A nanobody against a Pseudoalteromonas DUF3850 domain

An arginine on the first strand of the target lay at the heart of this site, offering a positive charge and a long stem for other side chains to rest against. The target was a DUF3850 domain-containing protein from an unclassified Pseudoalteromonas, and the binder was a nanobody. All structures and binding effects described here were predicted by computer, and none was measured in a laboratory.

Target sequence: MTTHRLKIAPEYFGLVSVGMKTAEVRLNDRNYREHDYLYLCEFKNNEYTGRTVLVQVTHVLSSDEFPSGLKDGYCVLSFDIACVHFKFRG

Starting nanobody: QVQLVESGGGLVQSGDSLRLSCTASGRSISRFELGWYRQAPGKRRELVADITSQGGADYADSVKGRFTISRDNTKDTVYLQMNSLKPEDTAVYYCNAFDGDYIRDYWGKGTQVTVSS

Backbone model:
Amino acid sequence: MTTHRLKIAPEYFGLVSVGMKTAEVRLNDRNYREHDYLYLCEFKNNEYTGRTVLVQVTHVLSSDEFPSGLKDGYCVLSFDIACVHFKFRG
Amino acid sequence: QVQLVESGGGLVQSGDSLRLSCTASGRSISRFELGWYRQAPGKRRELVADITSQGGADYADSVKGRFTISRDNTKDTVYLQMNSLKPEDTAVYYCNAFDGDYIRDYWGKGTQVTVSS
């Protein structure tokens, strides 16, 4: 169980932080596992804004399980909010 | 505790190449996400490239195709190969290591890269 730092665009950051967006489609270049955390860091114009939200992975749907719907190597990460935390310059 | 030391910076001409190295001590970096950041005078620190513990790399648009990040876990070292350097690449370059077990960043002190036209 570990924490993966991920960049997220401001519009999606907002939706995740209020619990409206509960999944991300990502290239699985980090070997995501259930119970891992995603440290979603808002990222704009090549900079972190300082806003973050911590979510916990509840399920991973790999491209092997659904090849007709997912490009090879991608996965769908389902998650719940673990902690909403606003840090500046971090 | 993790300590990061950058090396390989210097003064070069436009079109030249440089290779930056950053060596960690204190703990193995094999589980860390690693990155290179840069800061030009009067500007905010920006991401240049990062690399996951599994080797997945990502790049700022301004350096994509010219810079390559890589890691050698046996030497606890991350590299930035910088090709086709431009005056806009002039900055202090900082190494970053992110420890997902403790949600903690470690930063080097930086190495200056200056690209003259």

Residues are numbered sequentially along each chain, without antibody conventions. The arginine was the target's R5. It shared a strand with T3 and K7, while a separate loop carried D29 and R30. At the start, the binder's CDR3 met T2, T3, R5 and Y39 of the target, and its CDR1 and CDR2 met K7, D29 and R30. Its framework lay against the target's K7, F43 and N46 to Y48.

Each candidate carried one or two substitutions in the binder and was compared with the reference, the best design up to that point.

The first candidate, D50Y in CDR2, was predicted to bind far worse. The binder's aspartate had formed a salt bridge with the target's K7, whereas the tyrosine variant had no reliable docked arrangement. A bulky, neutral ring probably suited this charged spot poorly.

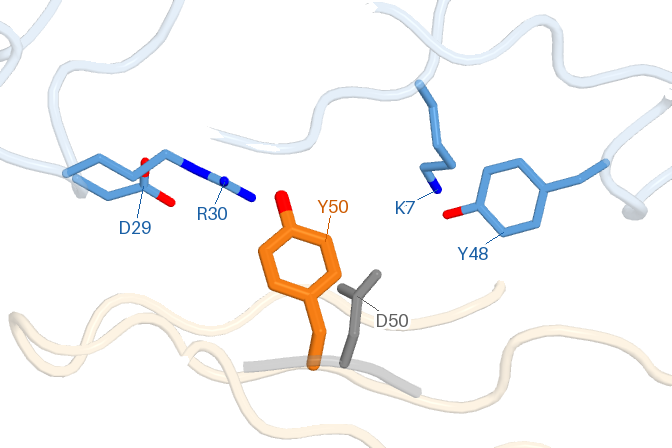
D50Y near target K7, D29, R30 and Y48, with the old side chain gray, the new one orange and the target's residues blue. These views use one predicted model apiece and draw its polar contacts as dashes; only those that persist from model to model count as bonds in the text.

G100D, in CDR3, also ranked far worse. The glycine had hydrogen-bonded through its backbone to the target's T3, and with aspartate the complex could not be placed with confidence. Glycine allows close approaches and backbone angles that other residues resist, so either may have been lost.

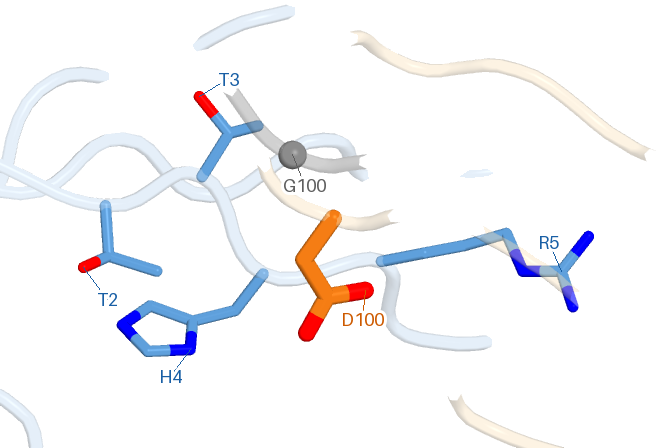
G100D beside target T2, T3, H4 and R5.

With D50F the modelled interaction became much weaker. Phenylalanine could not replace the salt bridge to the target's K7, and no dependable pose emerged. Two aromatic rings had now fared alike, suggesting that tyrosine's hydroxyl had not been the problem.

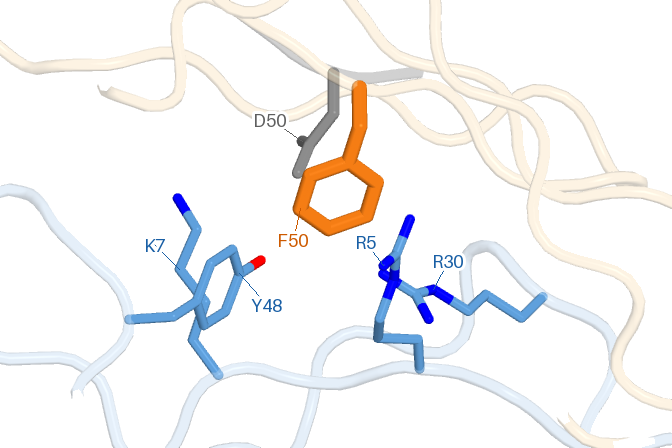
D50F among target R5, K7, R30 and Y48.

G100V sharply reduced predicted binding. The backbone pairing with the target's T3 gave way to an uncertain pose. Valine is uncharged, so charge alone could not account for the sensitivity of this position.

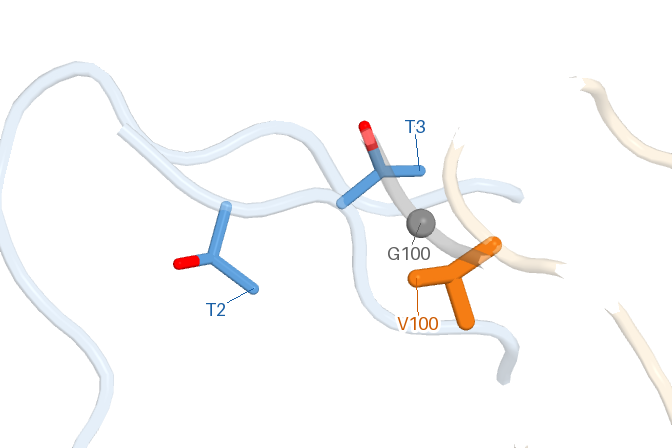
G100V next to target T2 and T3.

E33N, in CDR1, ranked worse. The glutamate had made a salt bridge with the target's R30, and the asparagine variant had no trustworthy placement. Asparagine is both shorter and neutral, so this candidate could not separate the effect of reach from that of charge.

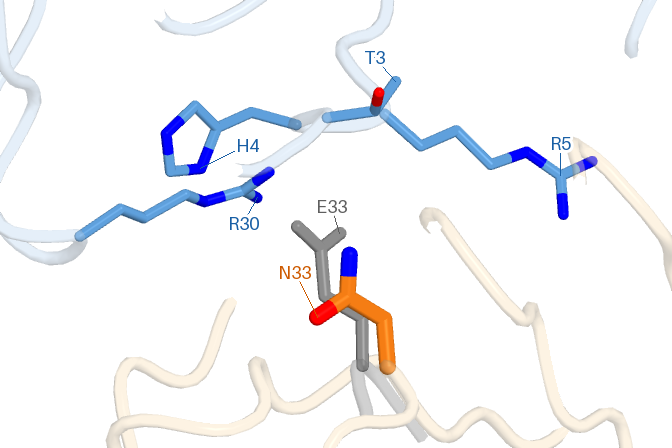
E33N with target T3, H4, R5 and R30.

The G100M candidate was predicted to bind much worse. Methionine is flexible and, unlike valine, unbranched, yet no convincing complex replaced the one in which glycine bonded to the target's T3. Flexibility in the side chain was apparently no remedy.

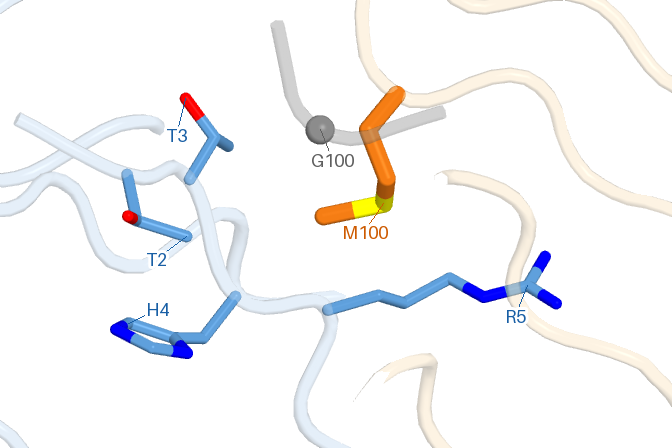
G100M alongside target T2 to R5.

For G100T, predicted binding again fell steeply. Threonine's hydroxyl might have offered a hydrogen bond near the target's T3, but the docking was unresolved. Acidic, hydrophobic and polar replacements had behaved alike, which pointed to a need for glycine itself.

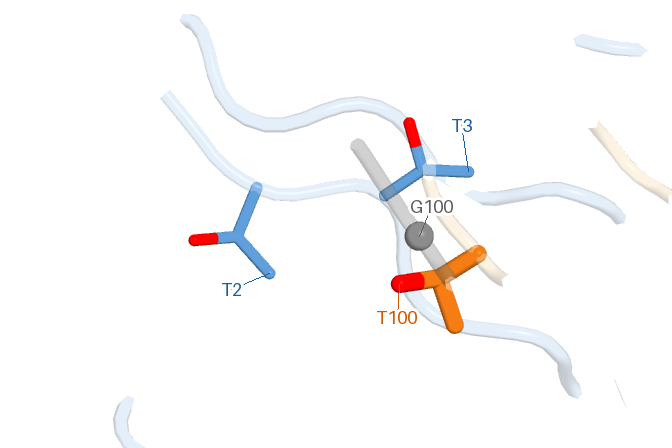
G100T close to target T2 and T3.

N96R+G100Y, both in CDR3, ranked far worse and left the pose in doubt. The binder's N96 had hydrogen-bonded to the target's R5, so an arginine there risked repulsion. Its effect could not be judged, however, because losing the glycine that paired with T3 might have been enough.

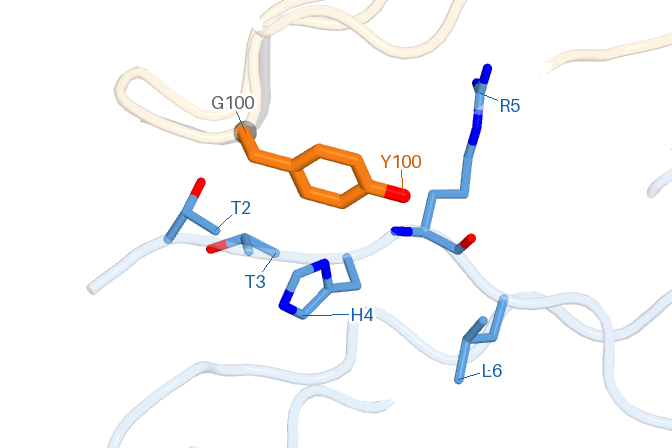
G100Y, with the variant laid onto the earlier design's pose, beside target T2 to L6.

G56Y, in CDR2, improved predicted binding. This glycine had only grazed the target's D29, whereas tyrosine packed against both L27 and D29. The ring probably filled unused space and covered some of the leucine's hydrophobic surface. Elsewhere, the binder's R44 no longer sat near the like-charged R89 of the target. This candidate became the reference.

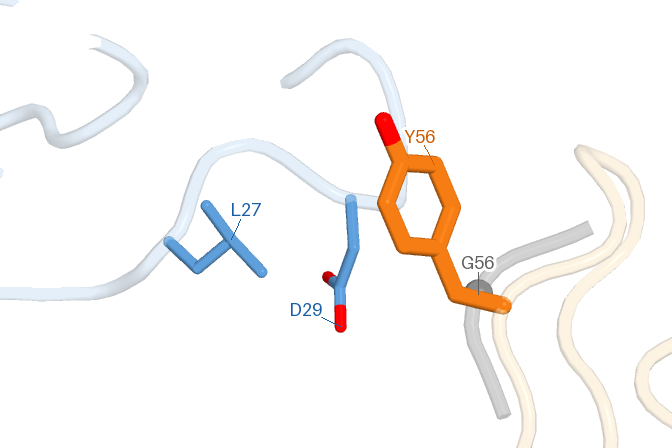
G56Y against target L27 and D29.

With I103V, in CDR3, the modelled interaction grew stronger. In the reference, isoleucine had rested on the target's T3 and L54, and valine instead rested on its T3 and Y39. The smaller side chain may have let the loop settle more comfortably, although so small a shift in contacts did not clearly explain the gain. V103 was carried forward.

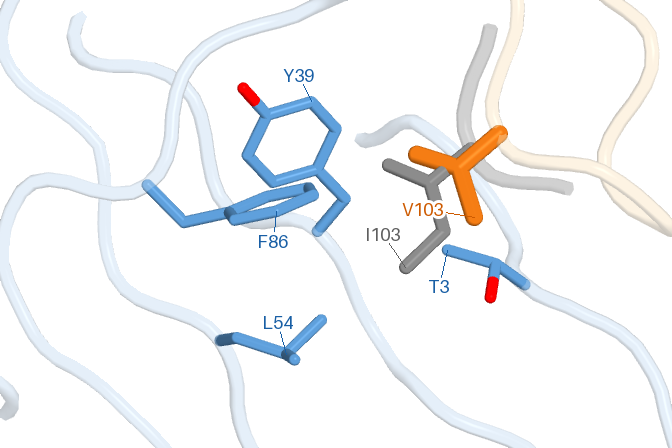
I103V among target T3, Y39, L54 and F86.

D50T+F98Y was predicted to bind worse. Threonine made no consistent contact where aspartate had paired with the target's K7. In CDR3, F98 had packed on the target's T3, R5 and Y39, while tyrosine kept the packing on R5 and hydrogen-bonded to the backbone of T3. The binder's Q54 gained a bond to the backbone of target N31, but the framework lost packing on F43, E47 and Y48. The new hydrogen bonds apparently did not offset these losses, and neither substitution could be blamed alone.

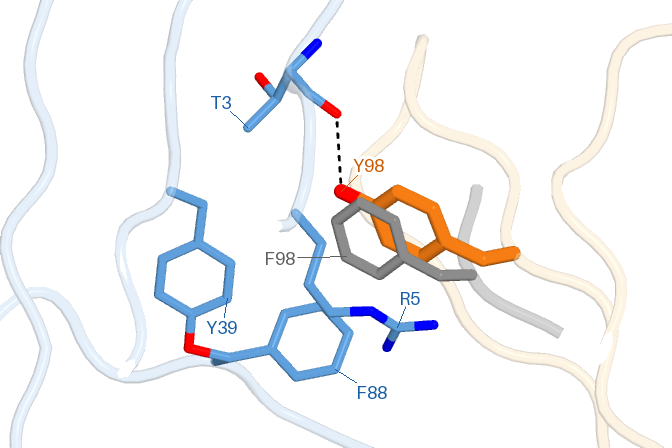
F98Y near target T3, R5, Y39 and F88.

F98V+G100Y ranked far below the reference, with no credible binding geometry. It removed both the ring lying across the target's T3, R5 and Y39 and the glycine bonded to T2 and T3. Given the earlier results at position 100, it said little about valine at 98.

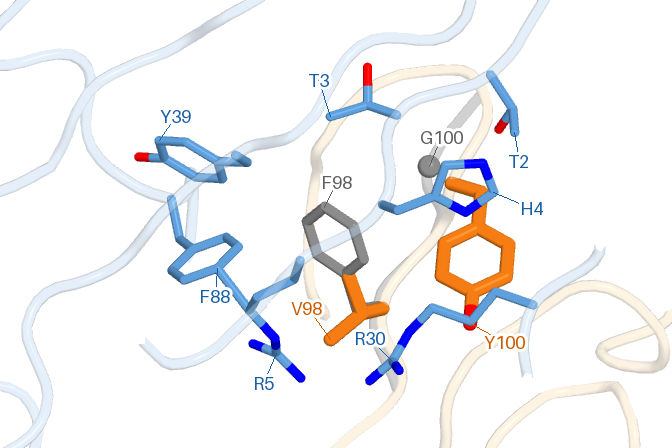
F98V+G100Y, laid onto the earlier design's pose, with target T3, R5, R30 and Y39 among the residues drawn.

E33M+Q54L was predicted to bind better. Methionine gave up the salt bridge to the target's R30 and only brushed R5, K7 and R30, while leucine in CDR2 packed on D29 and R30 as glutamine had. The bridge was therefore dispensable in this setting, and the trouble with E33N may have involved asparagine's shortness or polarity. Nonpolar side chains could have suited the stem of R30, but the contacts did not show which substitution helped. Both entered the reference.

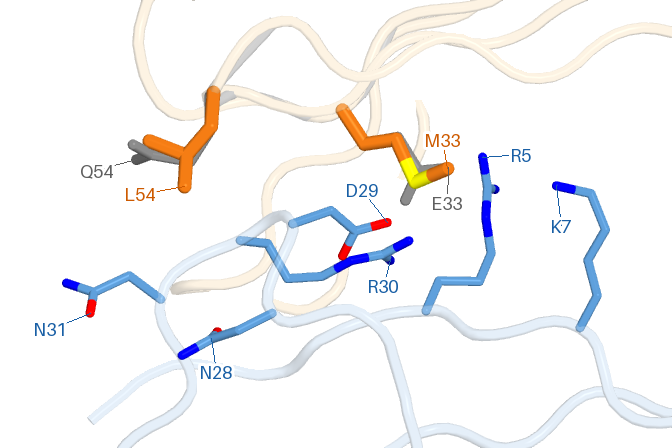
E33M+Q54L around target R5, K7, D29 and R30.

N96D+D105E, in CDR3, strengthened the modelled interaction. At position 96, a hydrogen bond to the target's R5 became a salt bridge, and the longer glutamate at 105 kept the existing bridge to the same arginine. The binder's Y37 also gained a hydrogen bond to target Y48, while its V103 lost packing on T3. Two carboxylates around one arginine offered a plausible explanation, and the pair was carried forward.

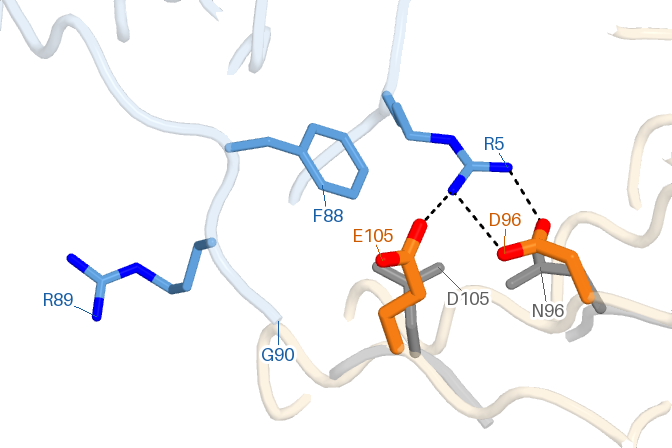
N96D+D105E with target R5, F88, R89 and G90.

Predicted binding was greatly reduced by L54R+F98S, and the binder found no well-defined position. Arginine put a positive charge where leucine had packed on the target's D29 and R30. Serine removed the ring that had covered T3, R5 and Y39. Repulsion from R30, lost packing or both could have been responsible.

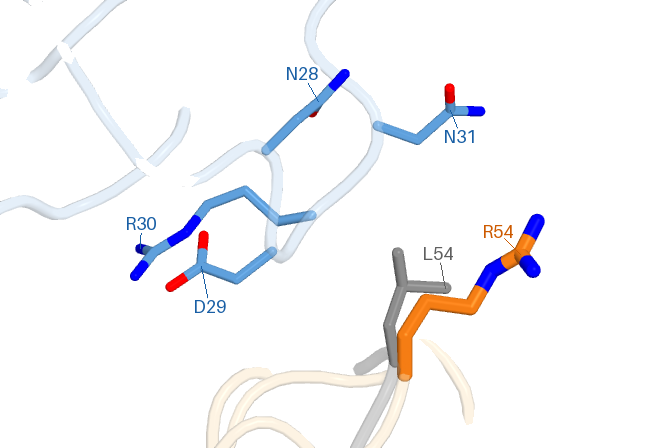
L54R, with the variant laid onto the earlier design's pose, by target N28 to N31.

Y56Q+G100N ranked much worse and produced no reliable complex. It gave up the tyrosine that lay on the target's L27 and D29, along with the glycine bonded to T2 and T3. Asparagine can often adopt glycine-like backbone angles, but there was no sign of a rescue here, though the second substitution clouded the comparison.

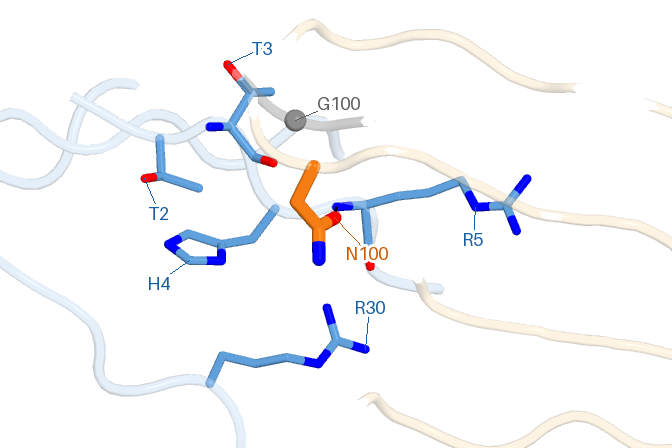
G100N near target T2 to R5 and R30.

D50E+G100L made the modelled interaction far weaker, and the pose was again uncertain. Glutamate retained the charge that had paired with the target's K7, while leucine added bulk at the backbone contact with T2 and T3. The glycine substitution was the likelier cause, so tolerance for a longer acid at 50 remained unknown.

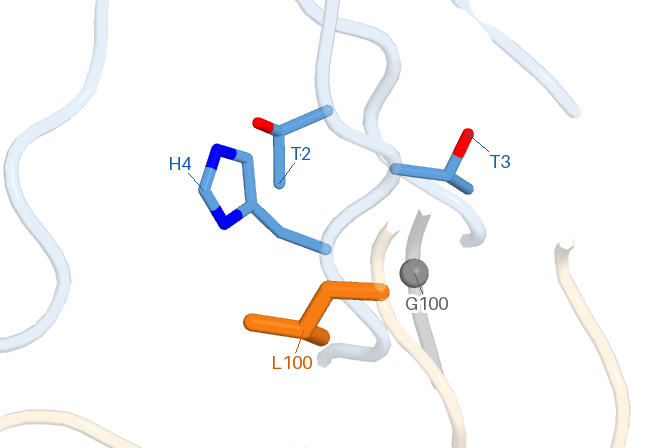
G100L beside target T2, T3 and H4.

L54Q+E105D, which restored two starting residues, was predicted to bind worse. Glutamine still packed on the target's D29 and R30 and added a hydrogen bond to the R30 backbone, and aspartate still bridged to R5. The binder's Y37 switched its hydrogen bond from target Y48 to R5, and its G100 and V103 regained contacts with T3. These contacts did not explain the decline. The result suggested that leucine at 54, glutamate at 105 or both had been contributing.

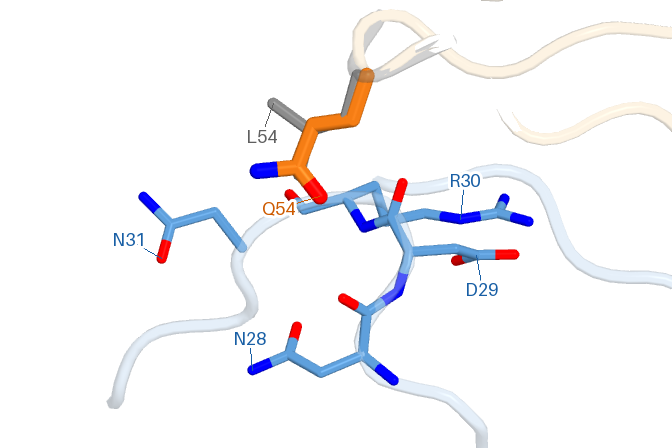
L54Q beside target N28, D29, R30 and N31.

V103L left predicted binding essentially unchanged. Valine had made only slight contact with the target's T3, whereas leucine packed on T3, F86 and F88. The binder's F98 and R104 also picked up packing on target F88 and G90, respectively. The extra contact brought no evident benefit, and the reference kept its valine.

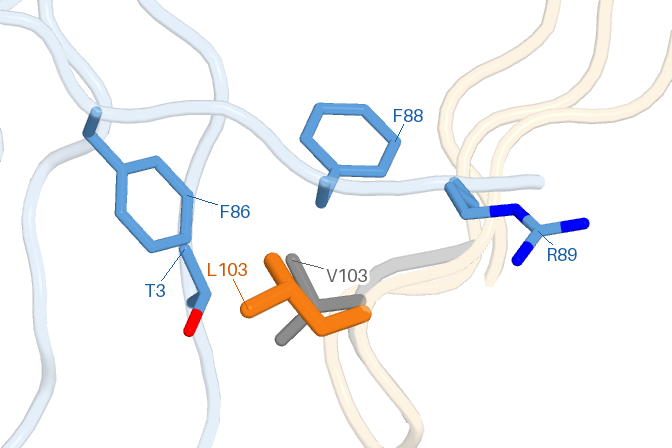
V103L with target T3, F86, F88 and R89.

The best design overall was thus E33M+Q54L+G56Y+N96D+I103V+D105E. It ranked far better than the starting nanobody, and its interface was predicted with confidence.

Final nanobody: QVQLVESGGGLVQSGDSLRLSCTASGRSISRFMLGWYRQAPGKRRELVADITSLGYADYADSVKGRFTISRDNTKDTVYLQMNSLKPEDTAVYYCDAFDGDYVREYWGKGTQVTVSS

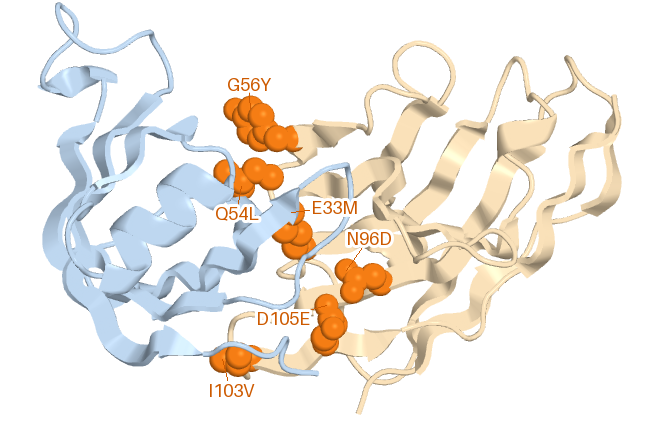
The whole final complex, with the target pale blue, the binder pale orange and the side chains that differ from the start shown as orange spheres.

The predictions favored a binder that met the target's first strand with acids and a close backbone contact. The target's R5 was best served by the binder's D96 and E105, with the ring of F98 lying across T3, R5 and Y39. The target's K7 paired with the binder's D50 and D58. Glycine at binder position 100, bonded to target T2 and T3, was the clearest requirement, since every candidate lacking it ranked far worse.

Around the target's L27, D29 and R30, the predictions favored packing, with an aromatic ring at binder position 56 and the nonpolar pair M33 and L54. Valine or leucine served about equally at 103. The framework residues Y37, R44, E46 and L47 held the target's F43 and the loop from N46 to Y48, though they were never varied.

The predictions argued against any side chain at binder position 100, aromatic rings at 50 and asparagine at 33. They also cautioned against replacing F98 or placing arginine opposite the target's R5 or R30, although those substitutions were only seen in pairs. Added hydrogen bonds or packing did not by themselves ensure better predicted binding.